Interviewer: The target is the endoribonuclease YoeB, from the Terrabacteria group.

Target sequence: MKLVWHPDARDEYVGWQSGDRKVLKRINTLIRDIQRGDGGGIGKPELIEGDLSGWASRRITDEHRLVYRVTDSRGQIEILSCRHHYGDR

Starting minibinder sequence: MSEIEKIIVEFYRTAGEVARKAKSAEHKFKLQQLLELFEWVKEKLAGDPEKAQKAGEAILKNMKLNLEEVEEENR

A model of the two together, with the target as the first chain:
């Protein structure tokens, strides 16, 4: 499946290149797990409610979430963010 | 050669070695992500050389680590 990064998510992923290496490794592991698409994935996949309805999350750490969406075509994963909690003001 | 040009040359040299040597899906995934991220940084930060250099150095470091893991796995 192809990855499409929202610009803000790209900025965050750039930041993780010089950040905590365990976090970067976790993010990469989560994305690869989503790409395999075999359900029941790691990081407690959850559908998001409210303003981000239609998006899903997976846990990176206590503080950080991977927010993403798989398109109906199954050809594409959109990455919305890989830092902080969704809904954090 | 400027510091940015040195980073660019070294990055693609290192990426080429990973491309030739990587066997696992994990290392190939990292190769692809770092290649795309490096292009994005060059494009997005073209107007901010200091920030582009800092980001490029971090991305280069991670490509070098990718190569080290590939070489260790291939031993």
């Amino acid at each position: 499946m192809k990855l499409v990064w929202h610009p803000d998510a790209r900025d965050e992923y750039v930041g993780w290149q010089s950040g905590d290496r365990k976090v970067l490794k976790r993010i990469n592991t989560l994305i690869r797990d989503i790409q395999r698409g075999d359900g029941g994935g790691i990081g407690k996949p959850e559908l998001i409610e409210g303003d981000l309805s239609g998006w899903a999350s997976r846990r990176i750490t206590d503080e950080h979430r991977l927010v993403y969406r798989v398109t109906d075509s199954r050809g594409q994963i959109e990455i919305l963010s890989c830092r902080h909690h969704y809904g954090d003001r | 050669m400027s510091e940015i040009e040195k980073i660019i040359v070294e990055f693609y040299r290192t990426a080429g070695e990973v491309a030739r040597k990587a066997k696992s899906a994990e290392h190939k995934f990292k190769l692809q992500q770092l290649l795309e991220l490096f292009e994005w940084v060059k494009e997005k930060l073209a107007g901010d050389p200091e920030k582009a250099q800092k980001a490029g150095e971090a991305i280069l470091k991670n490509m070098k680590l990718n190569l080290e893991e590939v070489e260790e796995e291939n031993r």

All structures and binding effects here are predicted by computation, not measured in a laboratory.

What does the binder edit N62R do?

Designer: It is predicted to impair binding severely. Asn62, on the binder's third helix, hydrogen bonds to both the backbone and the side chain of the target's Gln17. With arginine there, no reliable bound arrangement emerges. The long side chain probably cannot reproduce the short amide's bonds, so the starting design remains the running best.

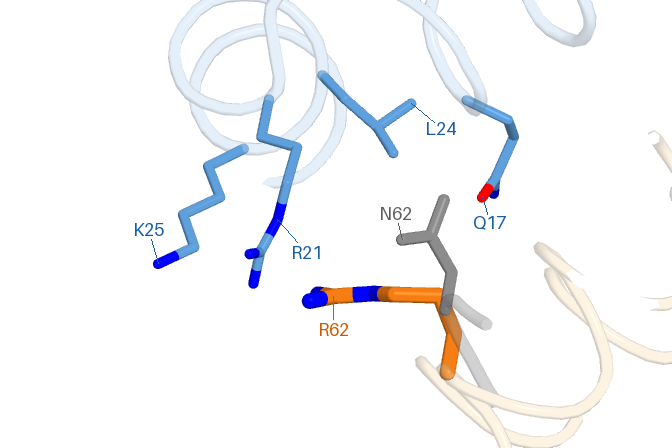
N62R beside target Gln17, Arg21, Leu24 and Lys25, with the old side chain gray, the new one orange and target residues blue. The close-ups each come from a single predicted structure, whose polar contacts are dashed; the text follows the consensus of the predictions, so the two can differ.

Interviewer: What about A55I, on the same helix?

Designer: Predicted affinity is far lower. Ala55 only grazes the target's Val14, whereas isoleucine packs against it. That added contact does not explain the loss, though a bulky, branched side chain may crowd the packing around it.

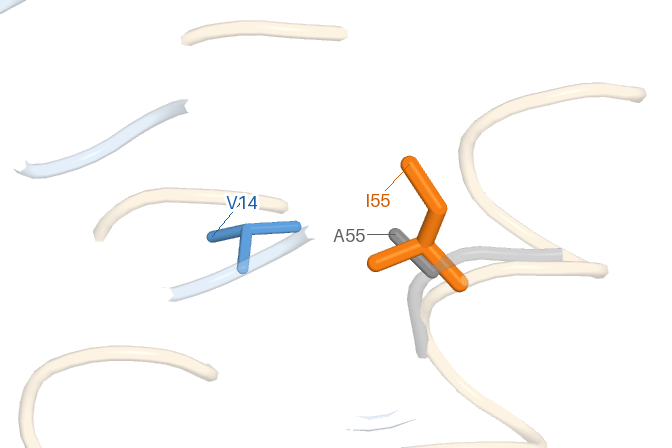
A55I next to the target's Val14.

Interviewer: How does A25E fare?

Designer: This variant is predicted to bind more tightly and becomes the running best. Position 25, on the binder's second helix, just brushes the target's Arg32 with either side chain, so no new contact accounts for the gain. Longer-range attraction between glutamate and arginine is a plausible reason.

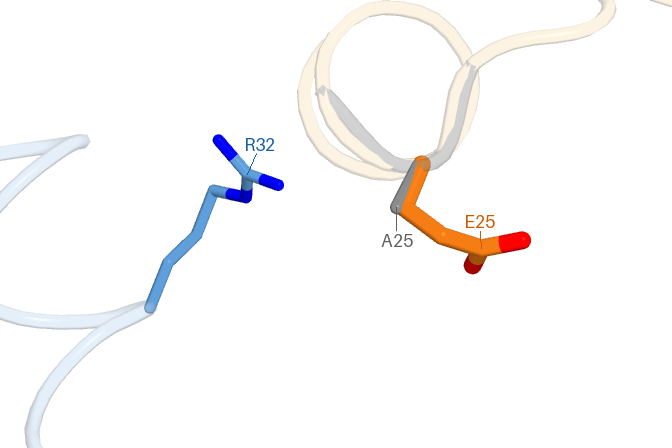
A25E near the target's Arg32.

Interviewer: With Glu25 carried forward, what happens with A58N?

Designer: Predicted binding is much weaker. Ala58, on the binder's third helix, rests against the target's Gln17 and Ser18, and the asparagine variant has no dependable placement on the target. The space seems to suit a methyl group better than a larger amide, despite its polar surroundings.

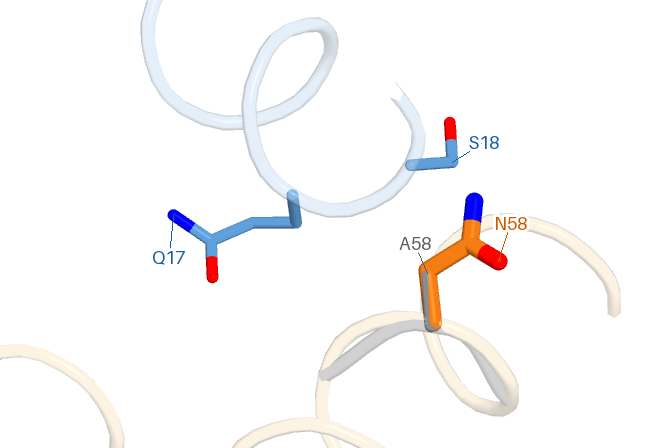
A58N overlaid on the earlier pose, with target Gln17 and Ser18.

Interviewer: And L34K?

Designer: It underperforms badly in silico. Leu34, on the binder's second helix, makes only glancing contact with the target's Gln17, yet lysine leaves the complex uncertain. So small a contact explains little. Leucine may instead support the packing of the binder's own helices.

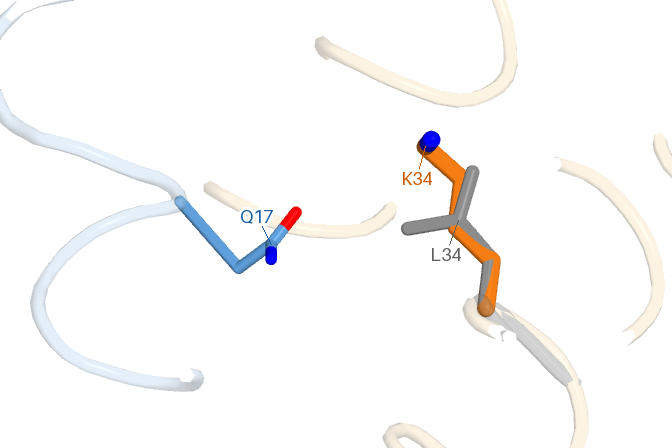
L34K superimposed on the earlier pose, beside target Gln17.

Interviewer: What does E25K do?

Designer: It is predicted to bind far more weakly. The binder's Glu25 lies at the fringe of the target's Arg32, and with lysine there is no convincing docked structure. Glutamate ranks above alanine here and lysine well below glutamate, which fits a preference for negative charge near that arginine.

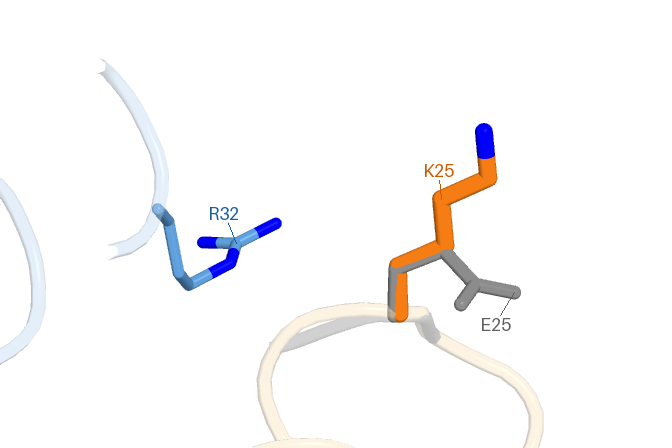
E25K laid onto the earlier pose, near target Arg32.

Interviewer: How about I59N?

Designer: Predicted affinity is much lower. Ile59, on the binder's third helix, leans against the target's Gln17, while the variant cannot be placed with confidence. Asparagine is smaller and polar, so it probably removes nonpolar surface that the glutamine lies against.

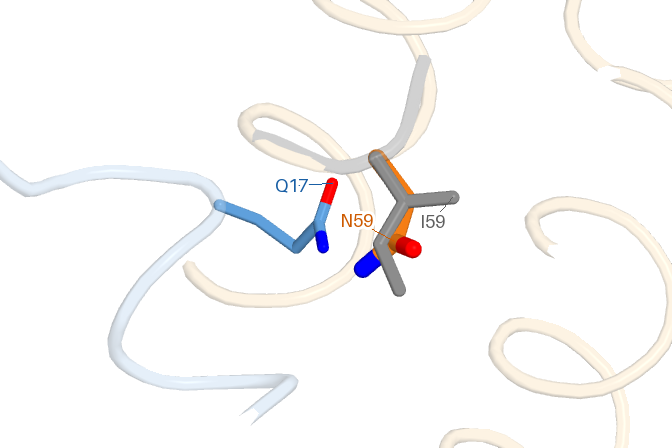
I59N in the earlier pose, with target Gln17.

Interviewer: What is the result for N62T?

Designer: The edit is predicted to impair binding greatly. In the running best, Asn62 hydrogen bonds to the target's Arg21 as well as to the backbone and side chain of its Gln17. Threonine gives no trustworthy complex. It is polar, but its hydroxyl has less reach than an amide and presumably cannot serve the same partners.

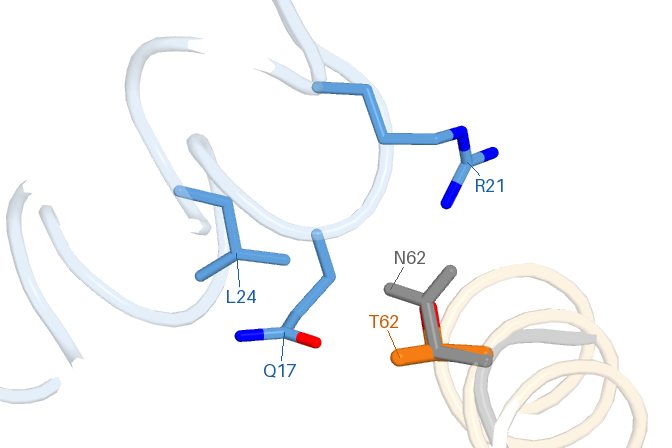
N62T overlaid on the earlier pose, among target Gln17, Arg21 and Leu24.

Interviewer: And N62S?

Designer: Predicted binding is again far weaker, and the bound arrangement is unresolved. Serine is small and unbranched, so crowding alone is an unlikely explanation. Together with arginine and threonine, it suggests that the target's Gln17 calls for asparagine's particular length and its pairing of donor and acceptor.

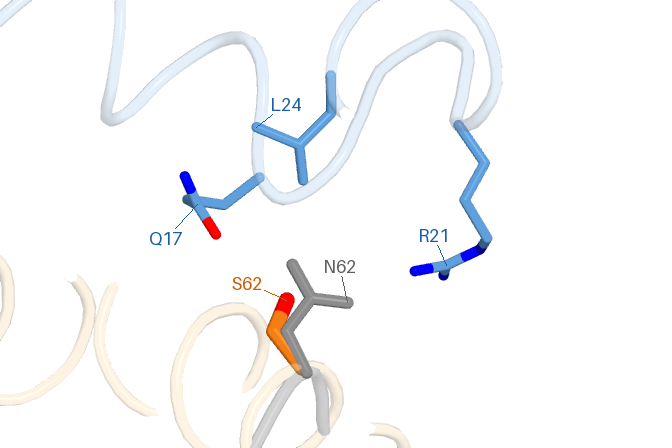
N62S set onto the earlier pose, with target Gln17, Arg21 and Leu24.

Interviewer: What comes of E26A?

Designer: The variant underperforms by a wide margin in silico. Glu26, on the binder's second helix, only skims the target's Arg32, but alanine leaves no clear binding mode. Losing negative charge or polarity near a basic surface may matter more than that light contact implies.

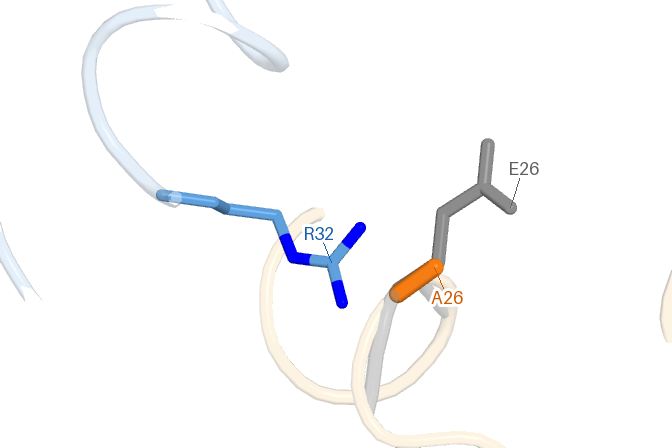
E26A superimposed on the earlier pose, near target Arg32.

Interviewer: How does F29I compare?

Designer: It is predicted to bind much more weakly. Phe29, on the binder's second helix, lies across the target's Asn28, Ile31 and Arg32. With isoleucine, the binder's position becomes uncertain. Hydrophobic character is preserved, so the ring's reach and flat face are probably what is missed.

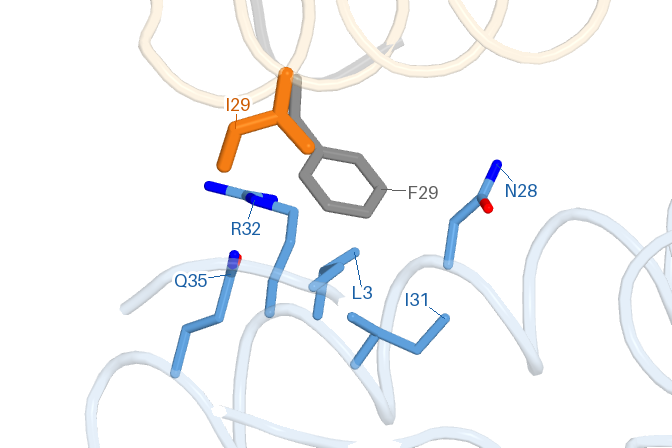
F29I in the earlier pose, facing target Leu3, Asn28, Ile31, Arg32 and Gln35.

Interviewer: What about Q33F?

Designer: Predicted affinity is sharply lower. The binder's Gln33, a helical turn along from Phe29, sits against the target's Tyr13. Phenylalanine could in principle stack with tyrosine, but no reliable complex results. The rigid ring may not fit where a flexible, polar side chain does.

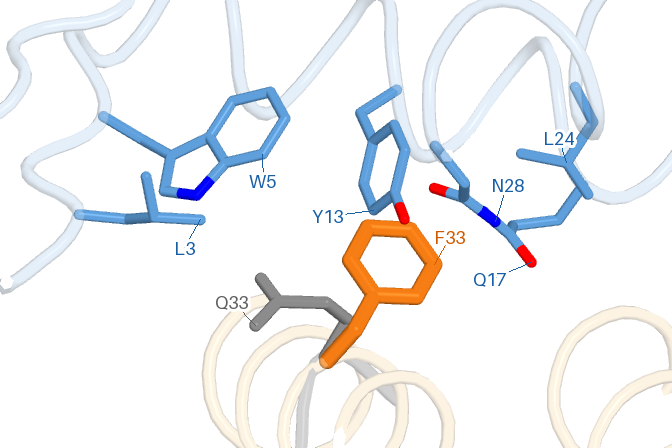
Q33F laid onto the earlier pose, with target residues including Trp5, Tyr13 and Gln17.

Interviewer: What happens with W40Y?

Designer: It is predicted to improve binding, and it joins A25E in the running best. Trp40, on the binder's second helix, packs against the target's Arg10, Asp11 and Val14. Tyrosine keeps the packing with Arg10 and Val14 and forms a hydrogen bond to Asp11. A ring tipped with a hydroxyl seems well matched to this partly nonpolar, partly charged patch. Elsewhere, the binder's Phe29 picks up contact with the target's Gln35.

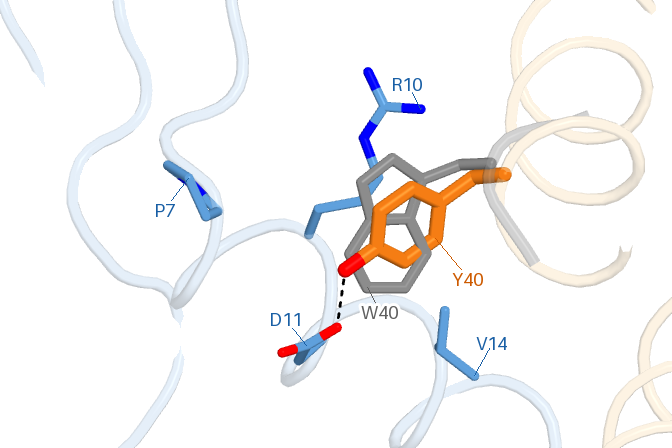
W40Y with the target's Pro7, Arg10, Asp11 and Val14.

Interviewer: On that background, what does L34M do?

Designer: Predicted binding is much weaker. The binder's Leu34 lightly touches the target's Gln17, and methionine holds no consistent contact with the target. That difference hardly explains the size of the loss. Since lysine also fares poorly, leucine's branched shape may help hold the binder's helices in place.

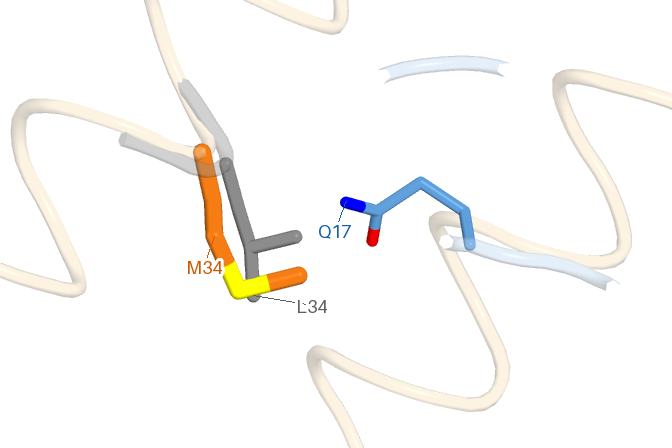
L34M near the target's Gln17.

Interviewer: And V41F?

Designer: This one underperforms heavily in silico. Val41, on the binder's second helix, meets the target's Val14 in a compact hydrophobic contact. Phenylalanine yields no credible bound structure, probably because the ring is too large to let the two surfaces close.

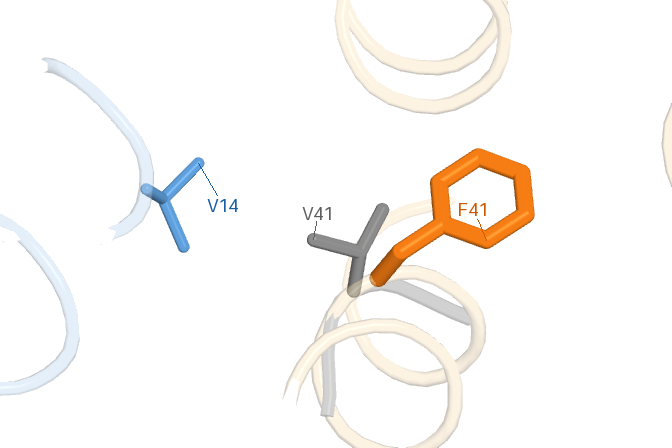
V41F overlaid on the earlier pose, beside target Val14.

Interviewer: How does E36R turn out?

Designer: It is predicted to impair binding strongly, and the variant's placement is unclear. The binder's Glu36, on the second helix, has no lasting target contact in the running best, although it forms a salt bridge with the target's Arg10 in the starting design. Reversing the charge may bring repulsion from that arginine.

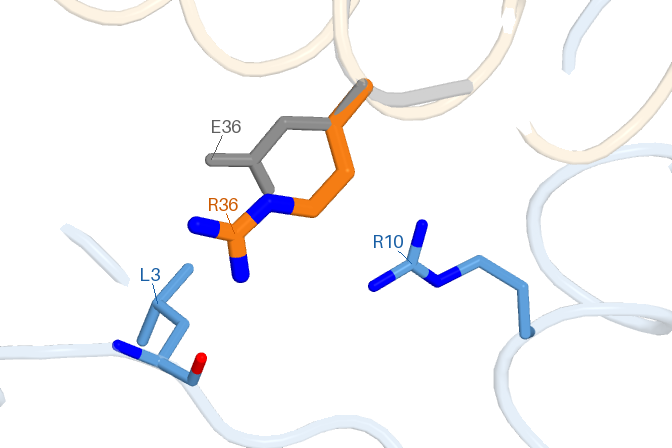
E36R set onto the earlier pose, with target Leu3 and Arg10.

Interviewer: What about E26S?

Designer: Predicted affinity is lower. Serine, like the binder's Glu26, makes only marginal contact with the target's Arg32, so the lost charge is a likelier cause than lost packing. The penalty is milder than for alanine, perhaps because serine is polar, but the two edits are made on different backgrounds.

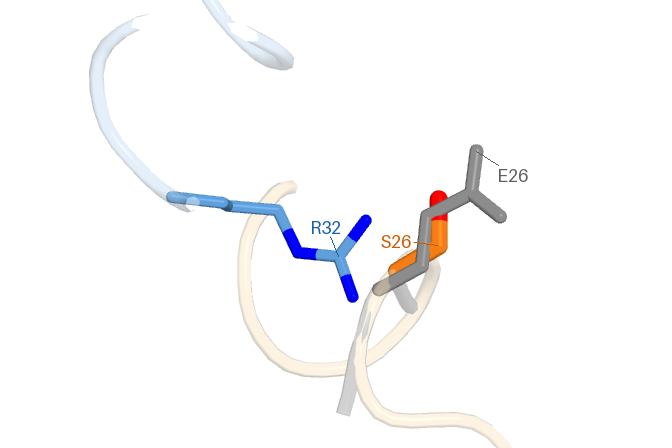
E26S beside the target's Arg32.

Interviewer: What is the outcome for F29V?

Designer: The variant is predicted to bind far more weakly. In the running best, Phe29 spans the target's Leu3, Asn28, Ile31, Arg32 and Gln35, whereas valine gives no well-defined complex. As with isoleucine, a shorter, branched side chain appears unable to cover this broad patch.

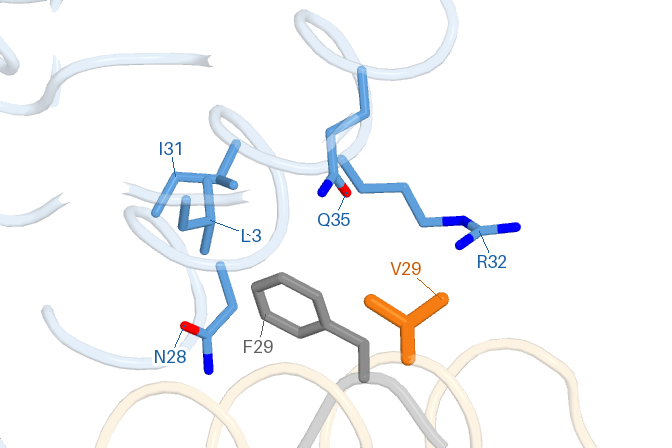
F29V with the target's Leu3, Asn28, Ile31, Arg32 and Gln35.

Interviewer: And K30E?

Designer: It outperforms the running best in silico and is carried forward. Lys30, on the binder's second helix, scarcely reaches the target's Asn28, while glutamate forms a salt bridge with the target's Arg21. Swapping a positive charge for a negative one probably suits this basic region.

Other contacts shift too. The binder's Glu26 gains a salt bridge with target Lys25, and the binder's Asn62 and Leu65 settle against target Leu24 and Arg21, respectively. The contact between binder Phe29 and target Gln35 is lost.

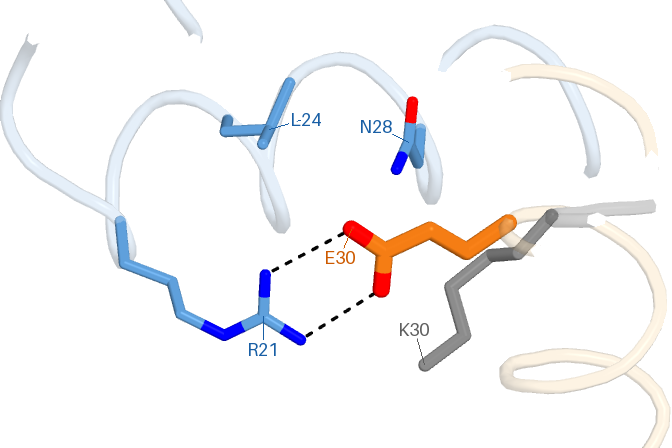
K30E among the target's Arg21, Leu24 and Asn28.

Interviewer: Which design is best overall?

Designer: The one carrying A25E/K30E/W40Y. Its predicted binding is far stronger than that of the starting design, and its interface is modelled with confidence.

Its sequence is: MSEIEKIIVEFYRTAGEVARKAKSEEHKFELQQLLELFEYVKEKLAGDPEKAQKAGEAILKNMKLNLEEVEEENR

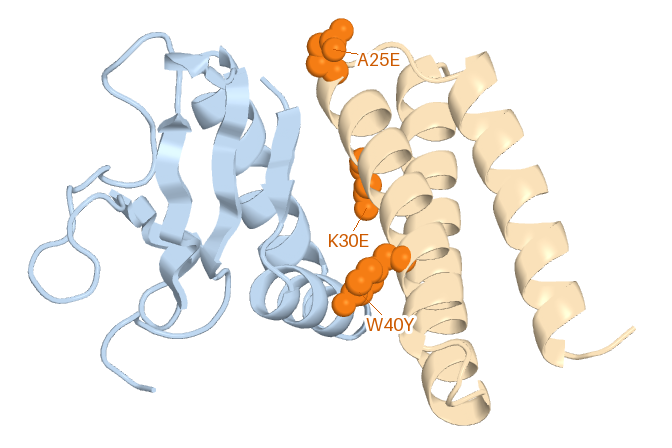
The whole final complex, with the target pale blue, the binder pale orange and the side chains changed by A25E/K30E/W40Y as orange spheres.

Interviewer: What does this target want from a binder?

Designer: The predictions favor a closely fitted pair of helices with acidic residues beside the target's basic ones. On the binder's second helix, they favor phenylalanine at 29 to cover target Leu3, Asn28, Ile31 and Arg32, and tyrosine at 40 to lie against target Arg10 and Val14 while bonding to Asp11. Binder Gln33 meets target Tyr13, and the compact Val41 meets target Val14. Binder Leu37 contacts target Tyr13, Val14 and Gln17, though no variant tests it.

The third helix surrounds the target's Gln17, and there the preference is for a small alanine at 58, a nonpolar isoleucine at 59 and a hydrogen-bonding asparagine at 62.

For charge, the predictions favor glutamate at binder positions 25, 26 and 30, near target Arg32, Lys25 and Arg21. The binder's Glu69 also forms salt bridges with target Arg21 and Lys25, and its Leu65 rests on that arginine, though neither is varied.

They disfavor positive charge at binder positions 25, 30 and 36, extra bulk at 33, 41, 55 and 58, and smaller aliphatic side chains at 29. They also argue against replacing the binder's Leu34 or Asn62, where even chemically similar residues are predicted to bind much more weakly.